# Antibody substitutions against an arginine-rich helix

An arginine projects from a helix at the centre of this site, with more basic side chains around it and a hydrophobic patch alongside. The target was a plasmid stabilization system protein from Actinomycetes, and the binder an antibody Fv, numbered sequentially along each chain. Every structure here, and every gain, loss or tie, was calculated rather than measured.

Target: MSCEIELRPAALRALKRVDRQDQPRIQGAIALLAADPRPPGAKALQGCDALRIRVGDYRTIYTVQDNRLLVIVVTLGHRREVDR

Starting design: VH: EVQLVESGPALVKPTQTLTLTCSFSGFSPTSDLYDISWIRQPPGKALEWLALIDLDPDTDYITYSSSLKTRLTISKDTSKSQVVLTMTNMDPVDTATYYCARILSDDESDSVYIDLWGRGTLVTVSS VL: QPVLTQPPSASGTPGQRVTISCSGSSSNINILPPSWYQQVPGTAPKLLIYGISNRASGVPDRFSGSKSATSASLAISGLQSEDEADYYCAALMGIFDTYTVFGGGTKLTVL

The two are predicted to dock like this:
Amino acid sequence: MSCEIELRPAALRALKRVDRQDQPRIQGAIALLAADPRPPGAKALQGCDALRIRVGDYRTIYTVQDNRLLVIVVTLGHRREVDR
Amino acid sequence: EVQLVESGPALVKPTQTLTLTCSFSGFSPTSDLYDISWIRQPPGKALEWLALIDLDPDTDYITYSSSLKTRLTISKDTSKSQVVLTMTNMDPVDTATYYCARILSDDESDSVYIDLWGRGTLVTVSS
Amino acid sequence: QPVLTQPPSASGTPGQRVTISCSGSSSNINILPPSWYQQVPGTAPKLLIYGISNRASGVPDRFSGSKSATSASLAISGLQSEDEADYYCAALMGIFDTYTVFGGGTKLTVL
Repeated sequence: MSCEIELRPAALRALKRVDRQDQPRIQGAIALLAADPRPPGAKALQGCDALRIRVGDYRTIYTVQDNRLLVIVVTLGHRREVDR
Repeated sequence: EVQLVESGPALVKPTQTLTLTCSFSGFSPTSDLYDISWIRQPPGKALEWLALIDLDPDTDYITYSSSLKTRLTISKDTSKSQVVLTMTNMDPVDTATYYCARILSDDESDSVYIDLWGRGTLVTVSS
Repeated sequence: QPVLTQPPSASGTPGQRVTISCSGSSSNINILPPSWYQQVPGTAPKLLIYGISNRASGVPDRFSGSKSATSASLAISGLQSEDEADYYCAALMGIFDTYTVFGGGTKLTVL
């Protein structure tokens, strides 16, 4: 039993900017959300229904709709770009 | 007037390399909201996606059809508002109308779709 | 690889309502809602429906789109002879190696 993964248009655009060497690890982390949408490294964001996972210098923000077996990737960003 | 225009040879011999150019006008070629895709349609058959390239000059995001990737190369020259597709080792089964298409990333509708198609160019591969 | 399945043909008489389905097979990752394209014979396709149910500019309101859990539908009410065309659904798939999947197309005949 696994969830479907959807990406918001902004998340899809952000993925185009991920350094090529980091892509396989990030793709693997997102794909694993289908099987386990709340892995040990996921943290809930304060004040909303979103969760965050980190892979290297990147973080992925997503939501889970358990009743639909659906994970929606809302955005993804490089940690240094966000801190600026 | 927003347009996509395909250009290239109408006839190609088997084993030759096909080069197609998509020239676009009426919109900025440097937006991160638009991609260009190539799609073909053999006579009387379904649409088949071939390749995609983004128009953002600061990125080189390229994807290819998995079954054809060893034969395809896509590139862009945003200063000329052009995208070029090259397909090697042409065979009569590659006879098709080849379309250039613009893909819009639309935050308002939460969707990504082809919002503009070129008229297409028929490429016949001789026997 | 994901497949989008459409009936190969559909038909109706003028004034009737016709529905064309687009259903996905198996997929680990679906990125975005499918879109619909109309292709009149001898012409390029054009956008009809995007974002599940939004009509492209100039598309009559007798065209509508909807989606259920595993499929999308295009409905044409008040069928007219000019609606005779091929109709394709399409969806963008993948994460870093994104690709477009087209359905096989539906030939609509107006009787």

At the outset, the heavy chain faced target Arg8, Arg13, Lys16 and Arg17, while the light chain covered the patch around target Leu7, Leu15 and Ile30. Each candidate was built on, and compared with, the best design so far: the incumbent.

## Candidate 1

Heavy p.Asp110Glu lengthened a CDR-H3 acid salt-bridged to target Arg8, and light p.Ile95His replaced a CDR-L3 residue packed against target Leu15, Gln27 and Ile30. Predicted affinity fell sharply. No reliable pose emerged; histidine may have been too polar for the patch, but either substitution could have been responsible.

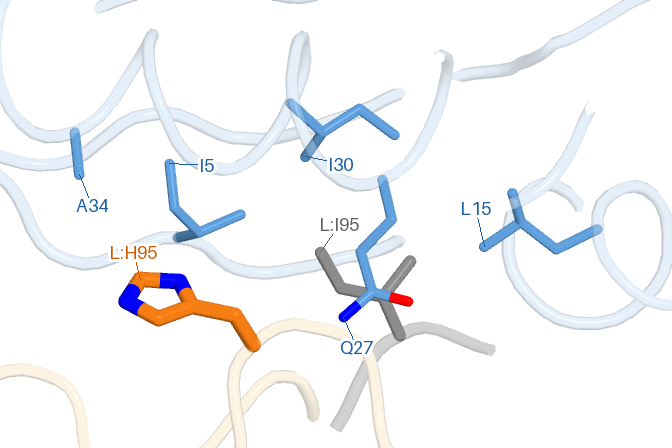
Light p.Ile95His, overlaid on the earlier pose near target Leu15, Gln27 and Ile30, with the old side chain gray, the new orange and target residues blue. Here and below, any dashes link polar atoms that lie close in one sampled model; some don't hold up in repeat predictions, and the text doesn't count them.

## Candidate 2

Light p.Pro33Tyr changed a CDR-L1 proline with no stable target contact. Predicted affinity fell, and the complex could not be modelled confidently. The proline may have shaped the loop for its contacting neighbours.

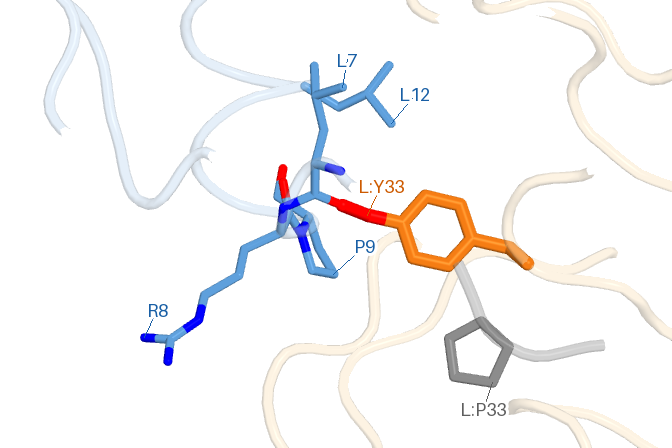
Light p.Pro33Tyr beside target Leu7, Arg8, Pro9 and Leu12.

## Candidate 3

Light p.Ile95Lys put a charge where isoleucine met target Leu15, Gln27 and Ile30. A steep fall in predicted affinity followed. The pose was uncertain, but burying a charge against hydrophobic residues was a likely cost.

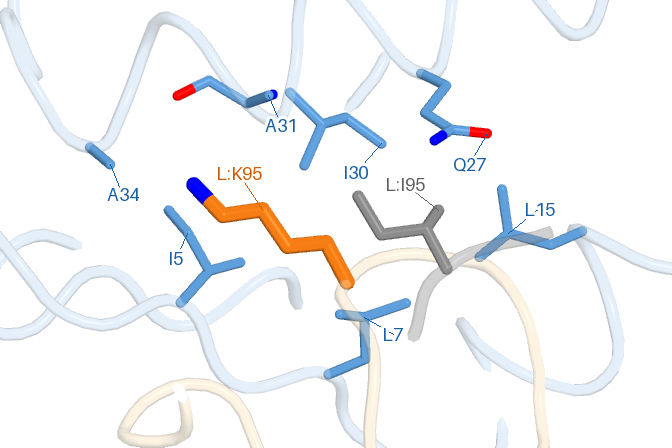
Light p.Ile95Lys, overlaid on the earlier pose near target Leu7, Leu15, Gln27 and Ile30.

## Candidate 4

Heavy p.Leu33Tyr enlarged a CDR-H1 residue resting on target Arg13, while light p.Asn30Thr altered one that grazed target Ile5 and Leu7. Predicted affinity held about level. The tyrosine still met Arg13, and the threonine brushed only Ile5. Heavy Asp54 gained a salt bridge to target Lys16 as heavy Ser105 lost its packing on Arg13, perhaps an even trade.

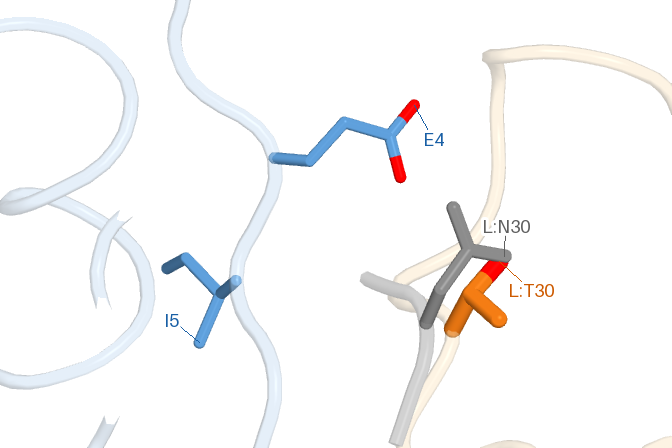
Light p.Asn30Thr near target Glu4 and Ile5.

## Candidate 5

Light p.Asn30Gln extended the CDR-L1 amide that skimmed target Ile5 and Leu7. There was little change in predicted affinity. Glutamine made only glancing contact with target Ile5 and Glu6, suggesting a peripheral position.

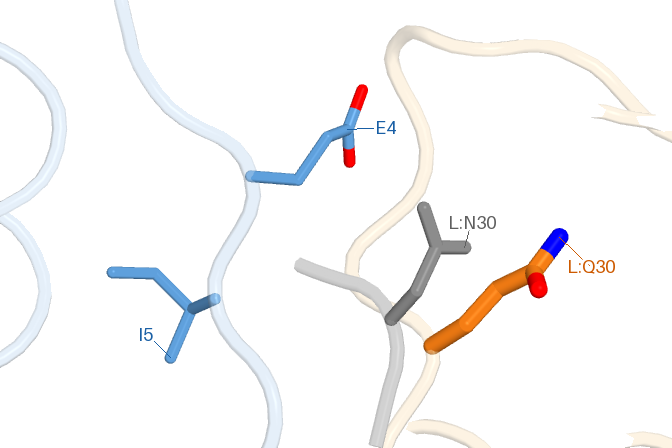
Light p.Asn30Gln near target Glu4 and Ile5.

## Candidate 6

Heavy p.Ser105Arg replaced a CDR-H3 serine that packed against and hydrogen-bonded to target Arg13, and heavy p.Asp110Arg reversed the charge facing target Arg8. Predicted affinity fell heavily, with no dependable pose. Repulsion from the target's arginines was plausible at either position.

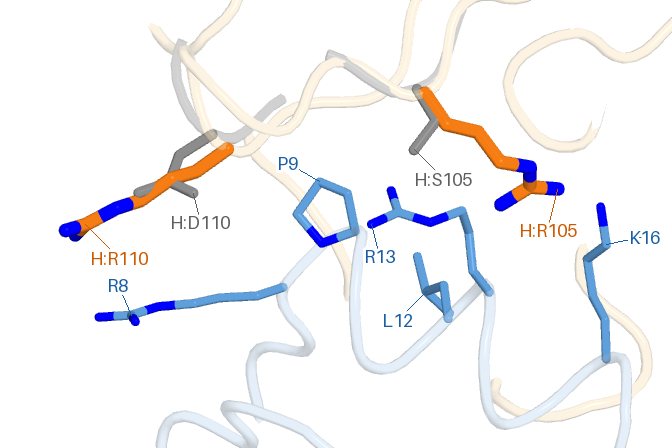
Heavy p.Ser105Arg and p.Asp110Arg near target Arg8, Pro9, Leu12, Arg13 and Lys16.

## Candidate 7

Heavy p.Asp107Glu added a methylene to the CDR-H3 acid paired with target Arg13. This lowered predicted affinity. Glutamate kept the salt bridge and packed against Arg13, but heavy Ser105 lost its hydrogen bond to that arginine. The shorter acid apparently fitted the local geometry better.

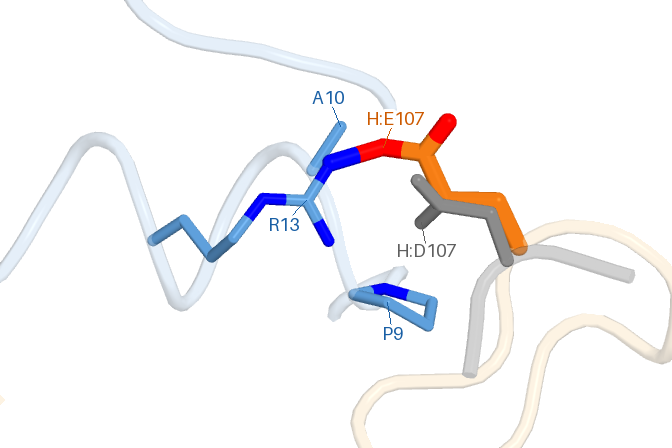
Heavy p.Asp107Glu beside target Pro9, Ala10 and Arg13.

## Candidate 8

Heavy p.Asp56Asn neutralized a CDR-H2 salt bridge to target Arg17, and light p.Ile31Gly removed a side chain that grazed target Ile5 and Glu6. Predicted affinity declined. The asparagine held no lasting contact, while the glycine still skimmed the same residues. Light Ile95 and Phe96 both lost target Leu15, and Phe96 also lost target Val18. New polar contacts to target Arg13, Arg20 and Gln27 seemingly failed to offset the lost bridge and packing.

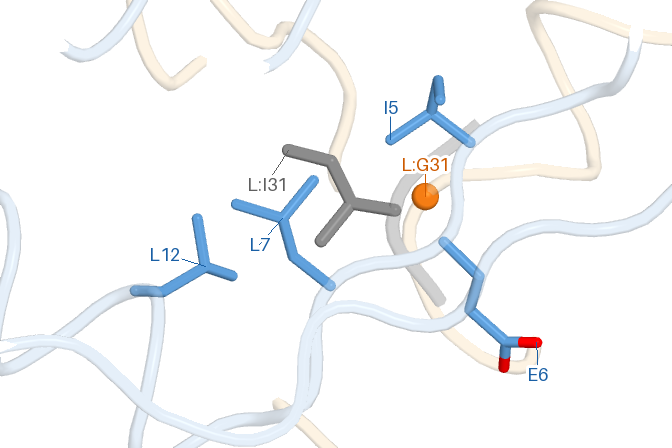
Light p.Ile31Gly near target Ile5, Glu6, Leu7 and Leu12.

## Candidate 9

Heavy p.Leu33Glu placed an acid where leucine lay against target Arg13, and light p.Ile31Ser shrank the residue bordering target Ile5 and Glu6. The fall in predicted affinity was large, and the pose unresolved. Both substitutions removed hydrophobic surface, which may have outweighed any attraction to Arg13.

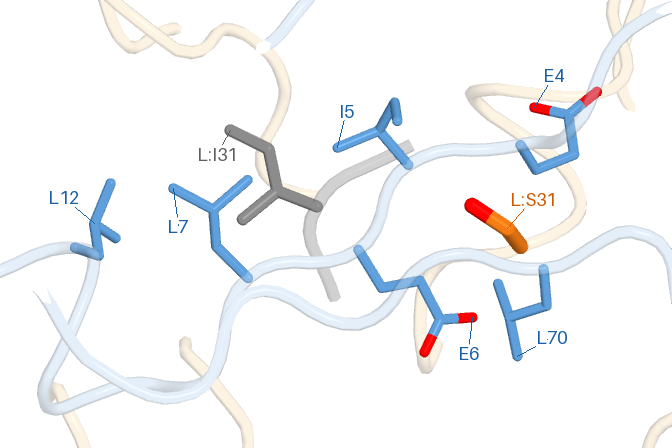
Light p.Ile31Ser, overlaid on the earlier pose near target Ile5, Glu6, Leu7 and Leu12.

## Candidate 10

Heavy p.Asp110Leu removed the acid bridging to target Arg8, and light p.Ile95Phe set a ring where isoleucine touched target Leu15, Gln27 and Ile30. Predicted affinity rose, making this the incumbent. Leucine still packed against Arg8, and phenylalanine exchanged Leu15 for target Leu7, although light Ile29 lost target Ile5. The ring may have filled the patch better, but neither substitution was tested alone.

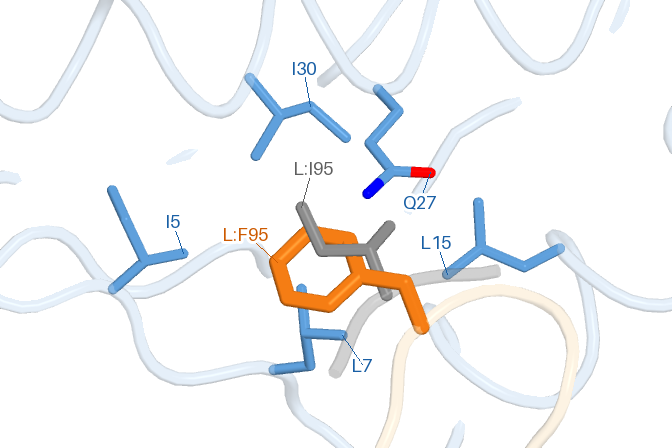
Light p.Ile95Phe among target Ile5, Leu7, Leu15, Gln27 and Ile30.

## Candidate 11

Heavy p.Leu33Ala trimmed the residue lying on target Arg13, and heavy p.Thr59Ser trimmed a CDR-H2 residue now just brushing target Lys16 and Arg17. The pair brought a fall in predicted affinity. Neither smaller residue stayed in contact, a loss that probably outweighed a new salt bridge from heavy Asp54 to Lys16.

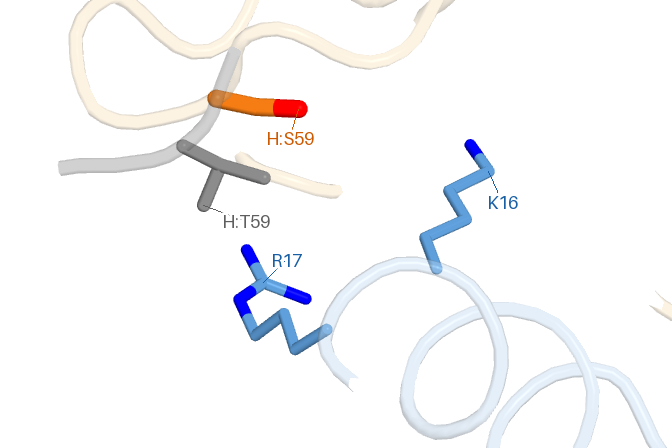
Heavy p.Thr59Ser near target Lys16 and Arg17.

## Candidate 12

Light p.Ser27Gly changed a serine that skimmed target Glu4, while light p.Phe95Asp replaced the ring against target Leu7, Gln27 and Ile30. Predicted affinity fell steeply. No trustworthy pose remained; given the earlier lysine result, charge at light 95 was the likelier cause.

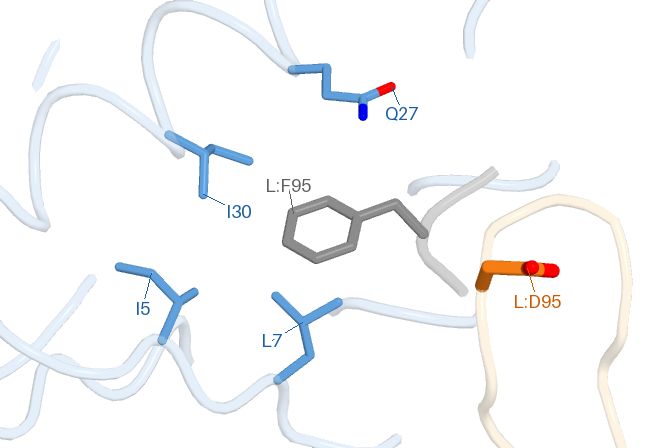
Light p.Phe95Asp, overlaid on the earlier pose near target Ile5, Leu7, Gln27 and Ile30.

## Candidate 13

Heavy p.Leu110Asn made the residue against target Arg8 polar, and light p.Phe95Trp enlarged the ring on target Leu7, Gln27 and Ile30. With a rise in predicted affinity, this became the incumbent. Tryptophan kept those contacts and reached target Ile5, asparagine hydrogen-bonded to target Glu6, and heavy Asp107 gained a hydrogen bond to the backbone of target Ala10. Broader packing and added hydrogen bonding could both have helped.

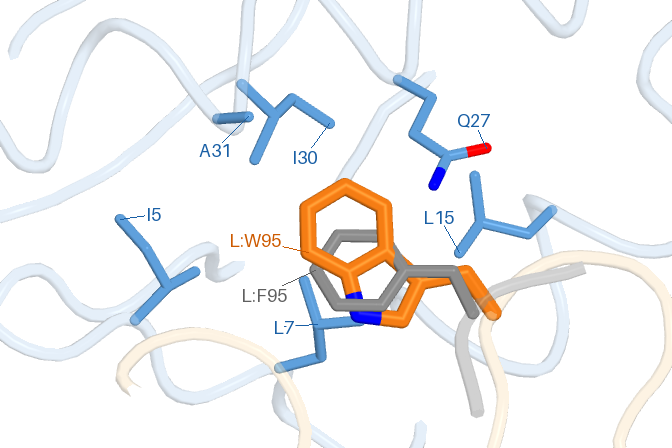
Light p.Phe95Trp among target Ile5, Leu7, Leu15, Gln27, Ile30 and Ala31.

## Candidate 14

Light p.Met93Pro altered a CDR-L3 residue with no persistent target contact. Predicted affinity fell a long way. Proline made no steady contact either; light Ile31 gained target Leu7, but light Phe96 lost target Val18 and heavy Asn110 lost its bond to target Glu6. A distorted loop might explain this, though the contacts hardly accounted for the size of the fall.

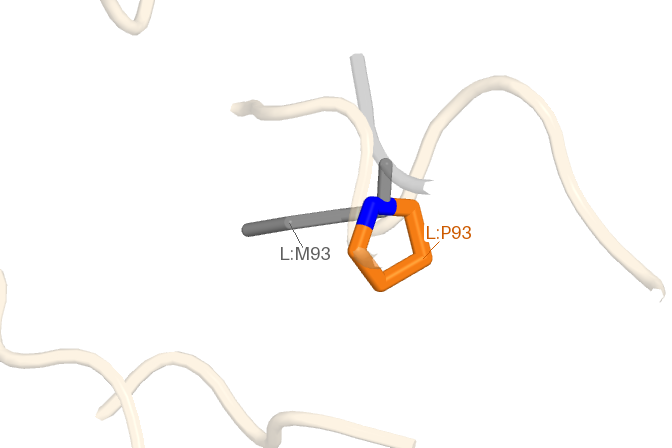
Light p.Met93Pro, with no target residue near enough to draw.

## Candidate 15

Heavy p.Ser105Asp put an acid in place of the serine hydrogen-bonded to target Arg13. The result was a severe fall in predicted affinity, without a credible pose. Despite the nearby arginine, another charge may have been unwelcome beside heavy Asp106, Asp107 and Glu108.

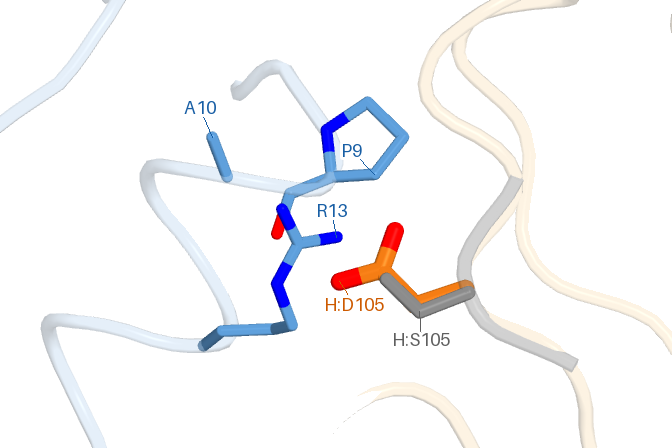
Heavy p.Ser105Asp, overlaid on the earlier pose near target Pro9, Ala10 and Arg13.

## Candidate 16

Heavy p.Ser105Tyr gave an aromatic ring to the same position, where serine had touched target Arg13. Predicted affinity rose, and the candidate became the incumbent. Tyrosine gave up the hydrogen bond but packed along target Pro9, Leu12, Arg13 and Lys16, while heavy Asp107 added a backbone hydrogen bond to target Arg8. The uncharged ring probably covered helix surface beyond the serine's reach.

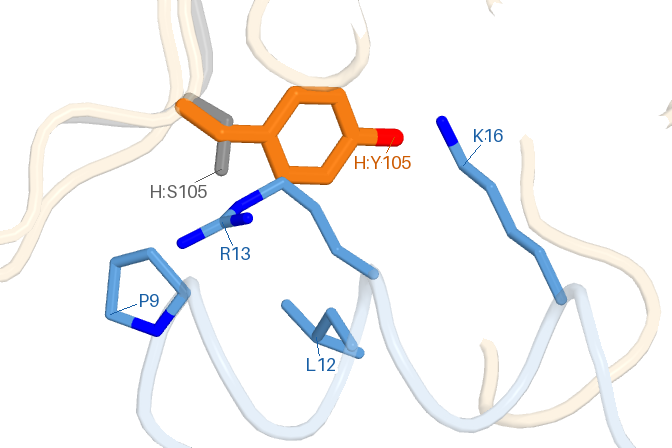
Heavy p.Ser105Tyr against target Pro9, Leu12, Arg13 and Lys16.

## Candidate 17

Light p.Ile29Pro changed a CDR-L1 residue that no longer held a steady target contact. Predicted affinity was essentially unchanged, so the incumbent stayed. Proline only grazed target Ile5, consistent with a minor role at the rim.

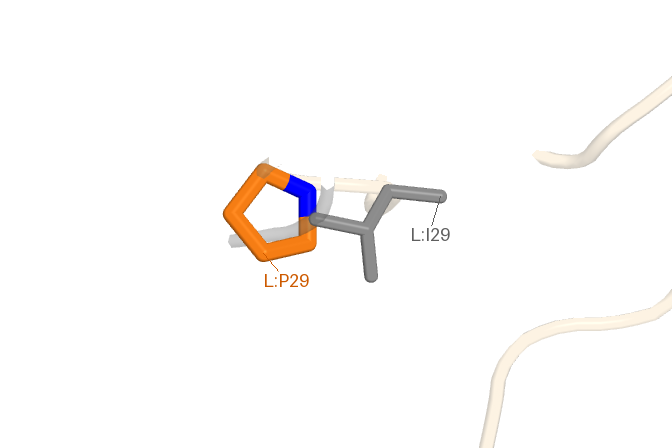
Light p.Ile29Pro, with no target residue close enough to be shown.

## What the target wants

Candidate 16 was the best overall, carrying heavy p.Ser105Tyr, heavy p.Asp110Asn and light p.Ile95Trp. Its interface was modelled confidently, and its predicted affinity was far above the starting design's.

Final design: VH: EVQLVESGPALVKPTQTLTLTCSFSGFSPTSDLYDISWIRQPPGKALEWLALIDLDPDTDYITYSSSLKTRLTISKDTSKSQVVLTMTNMDPVDTATYYCARILYDDESNSVYIDLWGRGTLVTVSS VL: QPVLTQPPSASGTPGQRVTISCSGSSSNINILPPSWYQQVPGTAPKLLIYGISNRASGVPDRFSGSKSATSASLAISGLQSEDEADYYCAALMGWFDTYTVFGGGTKLTVL

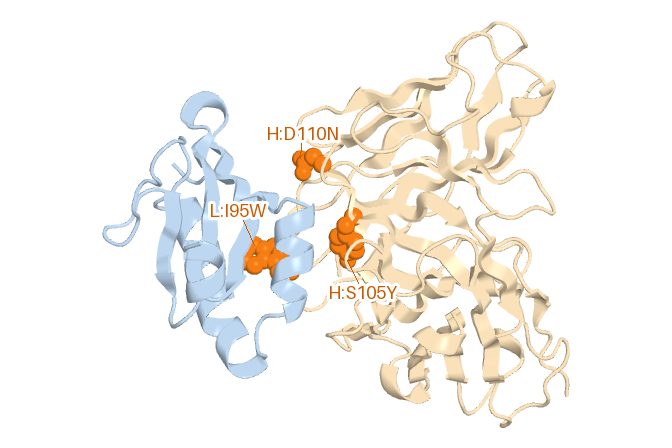
The final complex, with the target pale blue, the binder pale orange and side chains that differ from the start as orange spheres.

The predictions favored large aromatics at light 95, over target Ile5, Leu7, Gln27, Ile30 and Ala31, and at heavy 105, along the helix from target Pro9 to Lys16. Only the heavy 105 gain was isolated. Light Phe96, never varied, covered the adjoining surface around target Leu15, Val18 and Ile26.

Aspartates met the basic residues in the final model: heavy 32 and 107 at target Arg13, heavy 35 at Lys16, heavy 56 at Arg17 and light 97 at Arg20. Heavy 110 did not need a charge, and asparagine there reached target Glu6. Paired substitutions suggested keeping a bulky, uncharged residue at heavy 33, while light 29 and 30 tolerated the changes tried.

The predictions argued against charge at light 95 or heavy 105, lengthening heavy Asp107, replacing light Pro33 with tyrosine, and introducing proline at light 93.